MraZ is a bacterial transcriptional regulator, and the target here was a version from Actinomycetota, possibly a single domain of the protein. Its site combined helices, neighbouring strands and a loop, offering aromatic side chains among charged ones. The binder was a 113-residue nanobody. All structures and binding outcomes below were computed, and none came from an assay.

Target sequence: MSDMQQILLSGEFDHALDPKGRVTLPARYRDHFEHGAVLVRFPDGEPCICVYHPDSWREFDAKYIEPLNVFESEADAWRAREIYTNQDHVEPDRQGRVLLSSQRIKELELVGKVKIIGNRDHLEIWNPDTLAARKAERRGGNA

Starting nanobody: DVQLVESGGGLVQPGGSLRLSCAASESIFSVSAMAWYRQGPGEQRELVAVIGVLGKEIYADSVKGRFTISRDNAKNMVYLLMSNLRPEDTAVYYCNRLQQEPWGQGTQVTVSS

Residues are numbered sequentially along each chain, not by an antibody scheme. In the starting model, the binder's CDR1 loop reached from the target's R58 to Y84 and H89. CDR2 and the adjoining framework covered the target from R58 to F71, while CDR3 met its R81, Y84 and T85. Each round changed the best design so far, called the reference, and was compared with it.

Round 1 combined V31N and V53R. The binder's V31 had rested against the target's V38, P54 and H89, and its V53 against R58 and D61. According to the prediction, the pair made the binder far worse at holding the target. No reliable pose emerged. A polar amide in a largely nonpolar patch, or a positive charge beside the target's R58, could have been responsible.

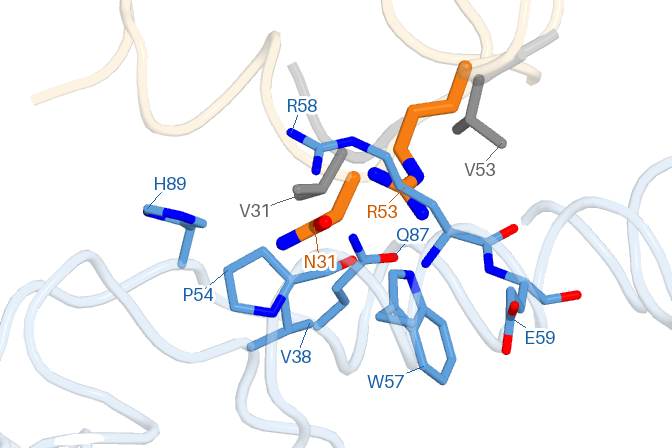
V31N and V53R, laid onto the reference pose near the target's V38, P54, R58 and H89, with old side chains gray, new ones orange and target residues blue. Here and below, any dashes link polar atoms that lie close in one sampled model; the text counts only contacts that most of the models share.

Round 2 paired S30G with Y59F. The backbone of the binder's S30 had hydrogen-bonded to the target's R58, while its Y59 only grazed F71. The changes were predicted to reduce affinity sharply, and the binder could not be placed with confidence. Glycine can still form backbone bonds, but its flexibility may have loosened CDR1. The effect of Y59F could not be separated out.

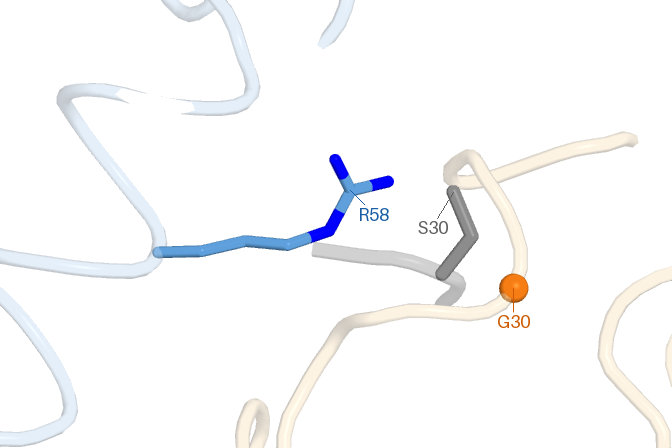
S30G, laid onto the reference pose beside the target's R58.

Round 3 tried I28V and K56R. The binder's I28 had lain across the target's Q87, D88 and H89, and its K56 against E66. Predicted affinity was severely compromised, and the pose was uncertain. Both changes were conservative, but valine offers less packing surface and arginine ends in a broader group than lysine, so either might have spoiled a close fit.

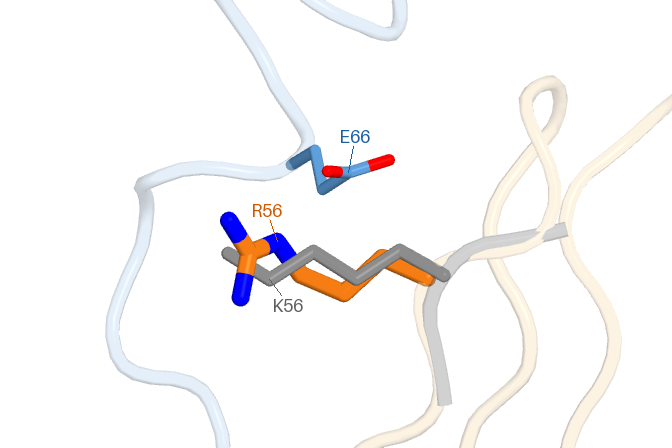
K56R, laid onto the reference pose beside the target's E66.

Round 4 brought S27G and A33L. The binder's S27 had touched and hydrogen-bonded to the target's H89, while A33 sat against Y84 and bonded to it through its backbone. Their modelled effect was to weaken binding greatly, leaving no dependable pose. Glycine removed a hydroxyl, and leucine may have crowded the target's tyrosine.

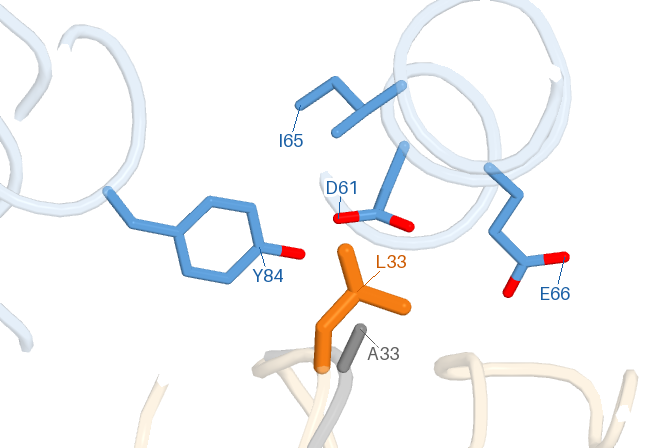
A33L among the target's D61, I65, E66 and Y84.

Round 5 made the single change Q100A. This CDR3 glutamine had leaned on the target's Y84 and hydrogen-bonded to T85 and the backbone of R81. The variant's computed affinity was far lower than the reference's, and its placement was unresolved. Alanine has neither the reach nor the amide of glutamine, which probably tied CDR3 to this helix.

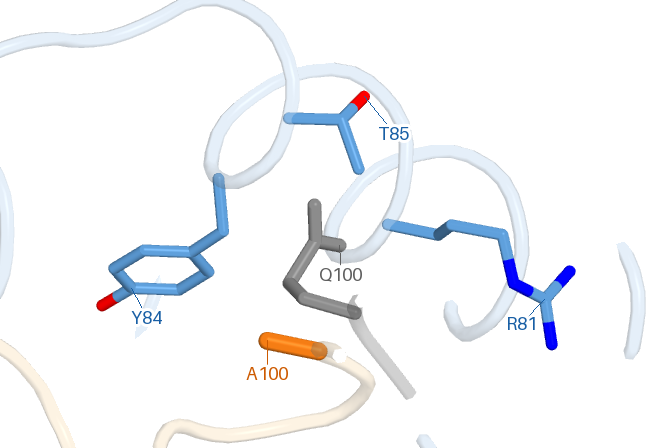
Q100A beside the target's R81, Y84 and T85.

Round 6 tested S30R alone, at the serine whose backbone bonded to the target's R58. By the prediction, it left the binder much worse at holding the target. No credible pose was found, but repulsion between the new arginine and the target's R58 was a plausible cause.

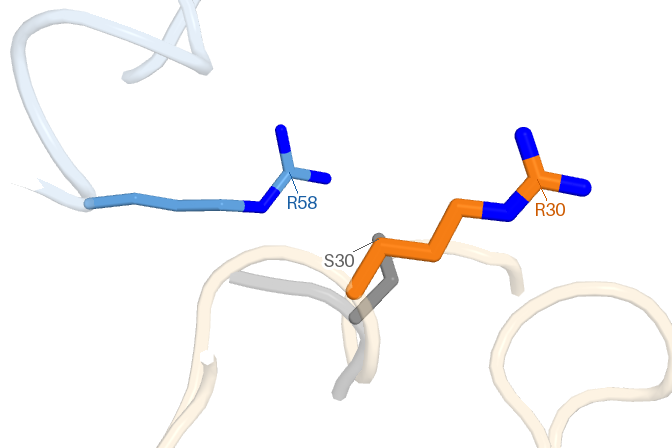
S30R, laid onto the reference pose next to the target's R58.

Round 7 joined I28V to L98Y. The binder's I28 had contacted the target's Q87 to H89, and its L98 had pressed against Y84. Together they were predicted to reduce affinity steeply, with no trustworthy pose. Tyrosine may have been too bulky beside the target's ring, although I28V, also present in round 3, remained a suspect.

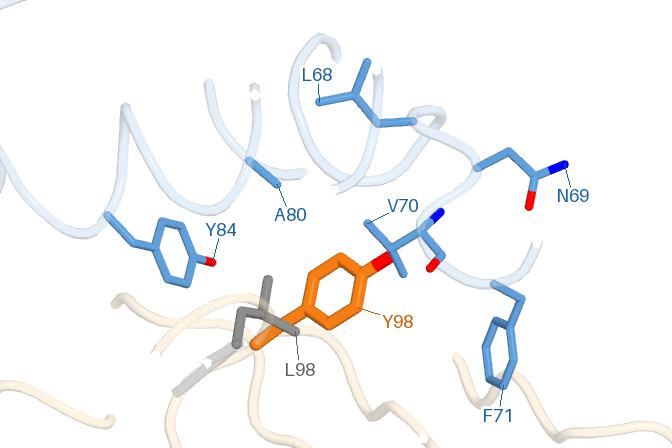
L98Y, laid onto the reference pose near the target's V70, F71, A80 and Y84.

Round 8 combined S30T and Y59V, at the binder's backbone link to the target's R58 and its glancing contact with F71. Predicted affinity improved, and the variant became the reference. T30 kept the backbone bond, V59 still only brushed F71, and the binder's V31 gained a backbone hydrogen bond to the target's W57. Branched threonine may have steadied CDR1, but neither change was tested alone.

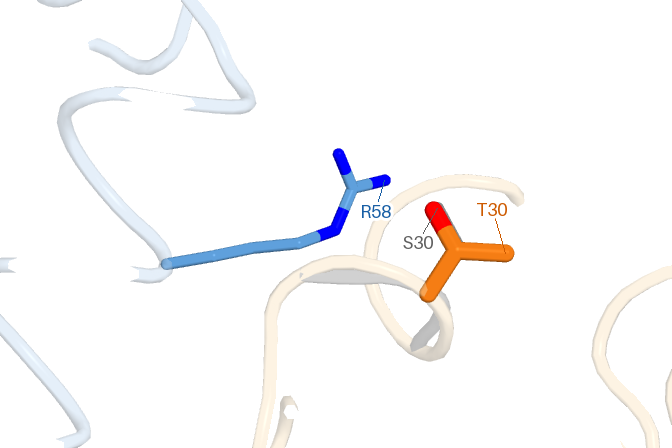
S30T beside the target's R58.

Round 9 introduced I58M in CDR2, where the binder's isoleucine had rested on the target's F71. Its modelled effect was to boost binding, and it was carried into the reference. The methionine retained F71 and also reached the target's E66. Its longer, flexible side chain probably let it lie against both the aromatic ring and the carbon stem of the glutamate.

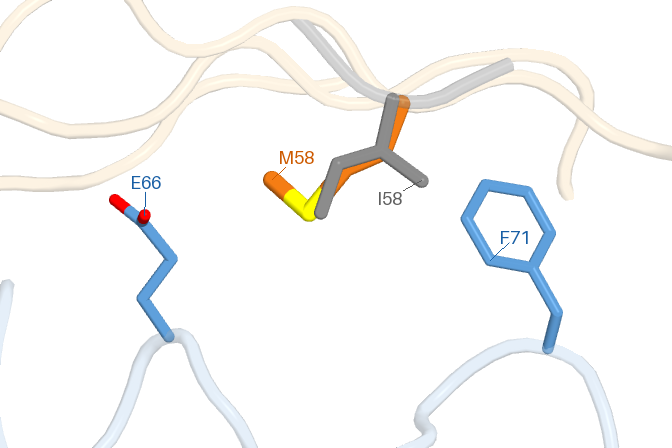
I58M with the target's E66 and F71.

Round 10 made G52D, at a binder glycine that had scarcely met the target's E66. The variant's computed affinity fell far below the reference's, and no pose could be trusted. Aspartate likely brought a negative charge too near that glutamate, and it may also have strained a backbone suited to glycine.

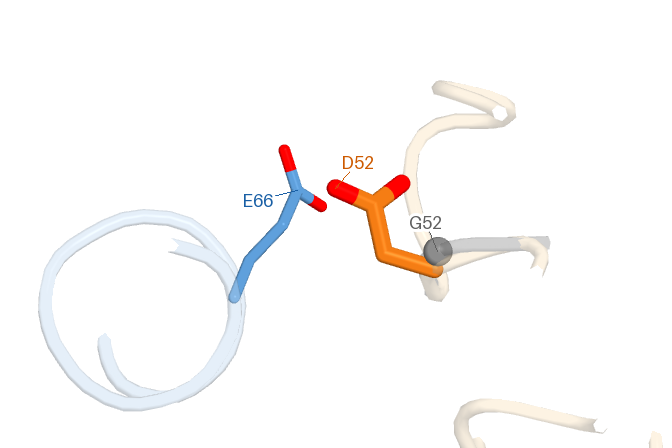
G52D, laid onto the reference pose near the target's E66.

Round 11 paired T30Y with V59Y, restoring the original tyrosine at 59. The binder's T30 had bonded through its backbone to the target's R58, and V59 had skimmed F71. According to the prediction, the binder held the target about as well as before, so the reference stayed.

Y30 kept the backbone bond, packed against the target's P54 and R58, and added hydrogen bonds to D55 and R58. The binder's V53 also gained a backbone bond to R58, while Y59 remained marginal. However, its S27 lost packing with the target's H89, and I28 with Q87 and D88. Gains on the helix seemed to be offset by losses on the strand.

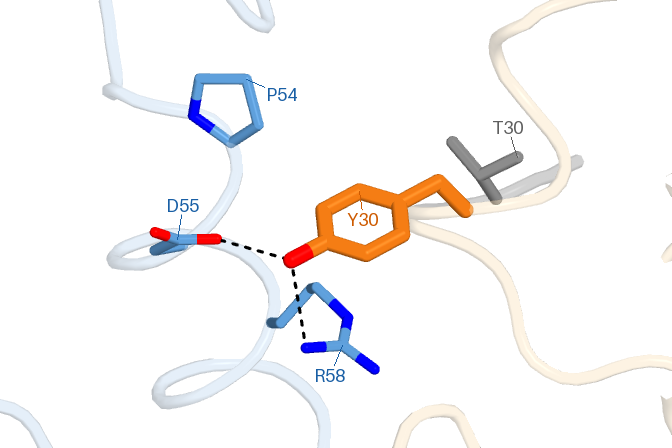
T30Y, from the variant with V59Y, beside the target's P54, D55 and R58.

Round 12 tested T30Y by itself, again replacing the threonine linked to the target's R58. It was predicted to leave affinity about level and was not kept. The same gains and losses appeared, plus packing of the binder's Q100 on the target's T85. Position 30 thus had room for a large neutral residue, and position 59 seemed to matter little in its presence.

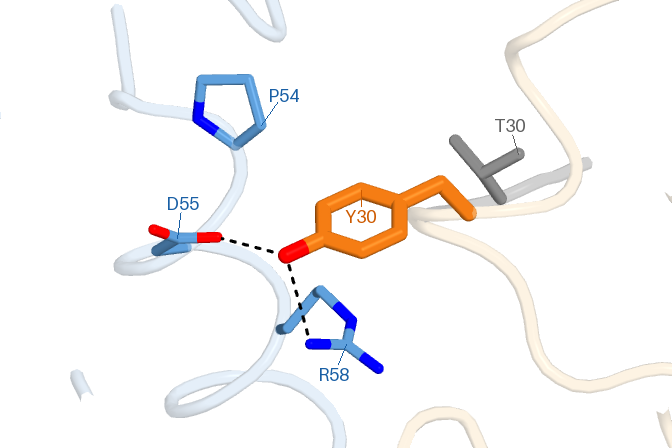
T30Y alone, beside the target's P54, D55 and R58.

Round 13 combined that change at the R58 contact, T30Y, with V50I. The binder's V50 had lain against the target's F71. Predicted affinity was essentially unaltered, and the reference stood. I50 still met F71, suggesting room for an extra carbon. Y30 made its earlier contacts, but the binder again shed packing with the target's H89 and Q87, and V31 lost its bond to W57.

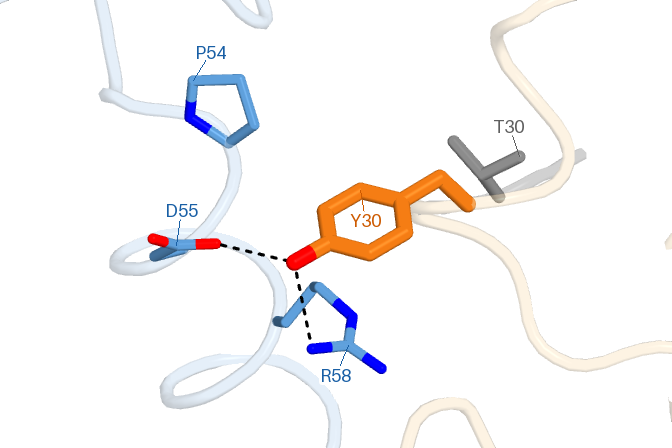
T30Y, from the variant with V50I, beside the target's P54, D55 and R58.

Round 14 made L98F, at the binder leucine adjoining the target's Y84. Its modelled effect was to cut binding drastically, and the pose became uncertain. Phenylalanine is also hydrophobic, so shape was the likelier problem. As with tyrosine in round 7, a rigid ring may not have fitted.

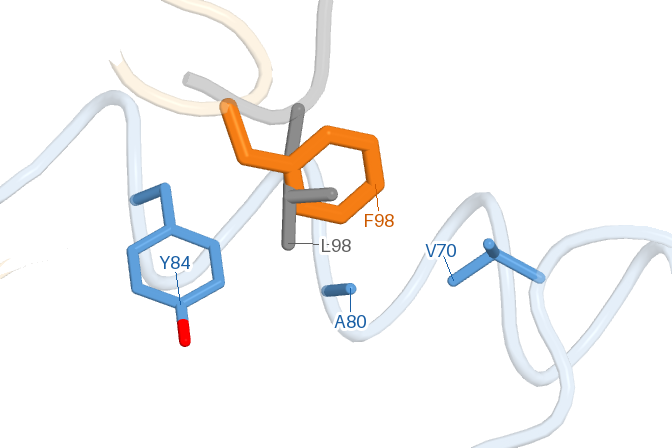
L98F near the target's V70, A80 and Y84.

Round 15 paired V50I with L54F. The binder's V50 had touched the target's F71, and its L54 had sat against R58 and A62. The variant's computed affinity was much lower. I50 kept its contact, and F54 added the target's E59 to the leucine's partners. Elsewhere, the binder lost the packing of S27 on H89 and of V53 on A62, along with V31's backbone bond to Q87. Since V50I had been tolerated alongside T30Y, the larger ring was the likelier cause, perhaps by shifting the binder.

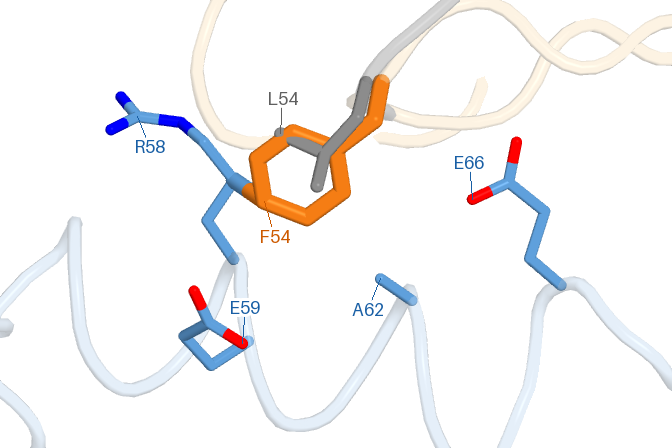
L54F beside the target's R58, E59, A62 and E66.

Round 16 tried V53I and K56Q. The binder's V53 had fitted against the target's R58, D61 and A62, and its K56 against E66. The prediction made the binder far worse at holding the target, with no convincing pose. Isoleucine may have overfilled its space, or glutamine may have forfeited a useful attraction to E66. Charge alone would not explain round 3, where K56R preserved it, though that variant also carried I28V.

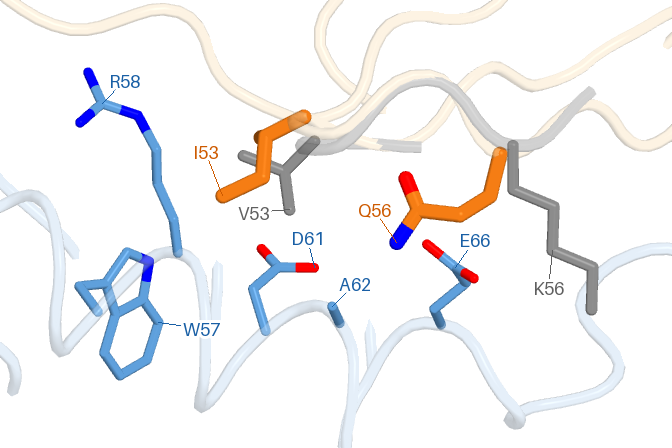
V53I and K56Q, laid onto the reference pose near the target's R58, D61, A62 and E66.

Round 17 combined R97Y and L98V. Both original residues had packed against the target's Y84, and R97 had also hydrogen-bonded to its backbone. The pair was predicted to reduce affinity heavily, and no reliable placement resulted. Tyrosine might not reproduce the arginine's bond, and valine might fall short of the target's ring.

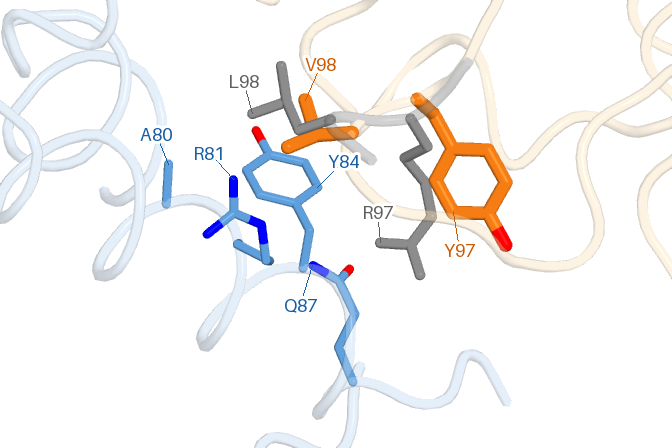
R97Y and L98V near the target's A80, R81, Y84 and Q87.

The best design overall came from round 9 and carried S30T, I58M and Y59V. It was predicted to bind better than the starting nanobody, with a confidently modelled interface.

Final nanobody: DVQLVESGGGLVQPGGSLRLSCAASESIFTVSAMAWYRQGPGEQRELVAVIGVLGKEMVADSVKGRFTISRDNAKNMVYLLMSNLRPEDTAVYYCNRLQQEPWGQGTQVTVSS

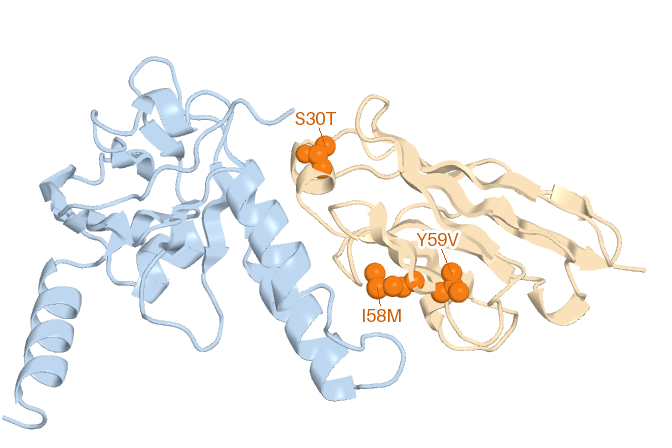
The whole final complex, with the target pale blue, the binder pale orange and side chains that differ from the start as orange spheres.

The predictions favored a binder that enclosed the target's Y84 with residues 32, 33, 97, 98 and 100. The clearest preferences were for glutamine at 100, hydrogen-bonding to the target's R81 and T85, and for leucine over an aromatic ring at 98. Around the target's F71 they favored nonpolar side chains at binder positions 47, 50, 58 and 60, with methionine at 58 also reaching E66. Beside the target's R58, a neutral threonine or tyrosine suited position 30.

The best model also kept the binder's S27, I28 and V31 against the target's strand from Q87 to H89, V53 and L54 against the helix, and K56 by E66. Support for these residues, and for A33 and R97, came only from contacts and paired changes. The predictions argued against positive charge at 30, negative charge at 52 and probably a ring at 54, although one like-charge pair, the binder's D61 and the target's E72, remained untested. Extra contacts on the helix brought no predicted gain when they came with a looser hold on the strand.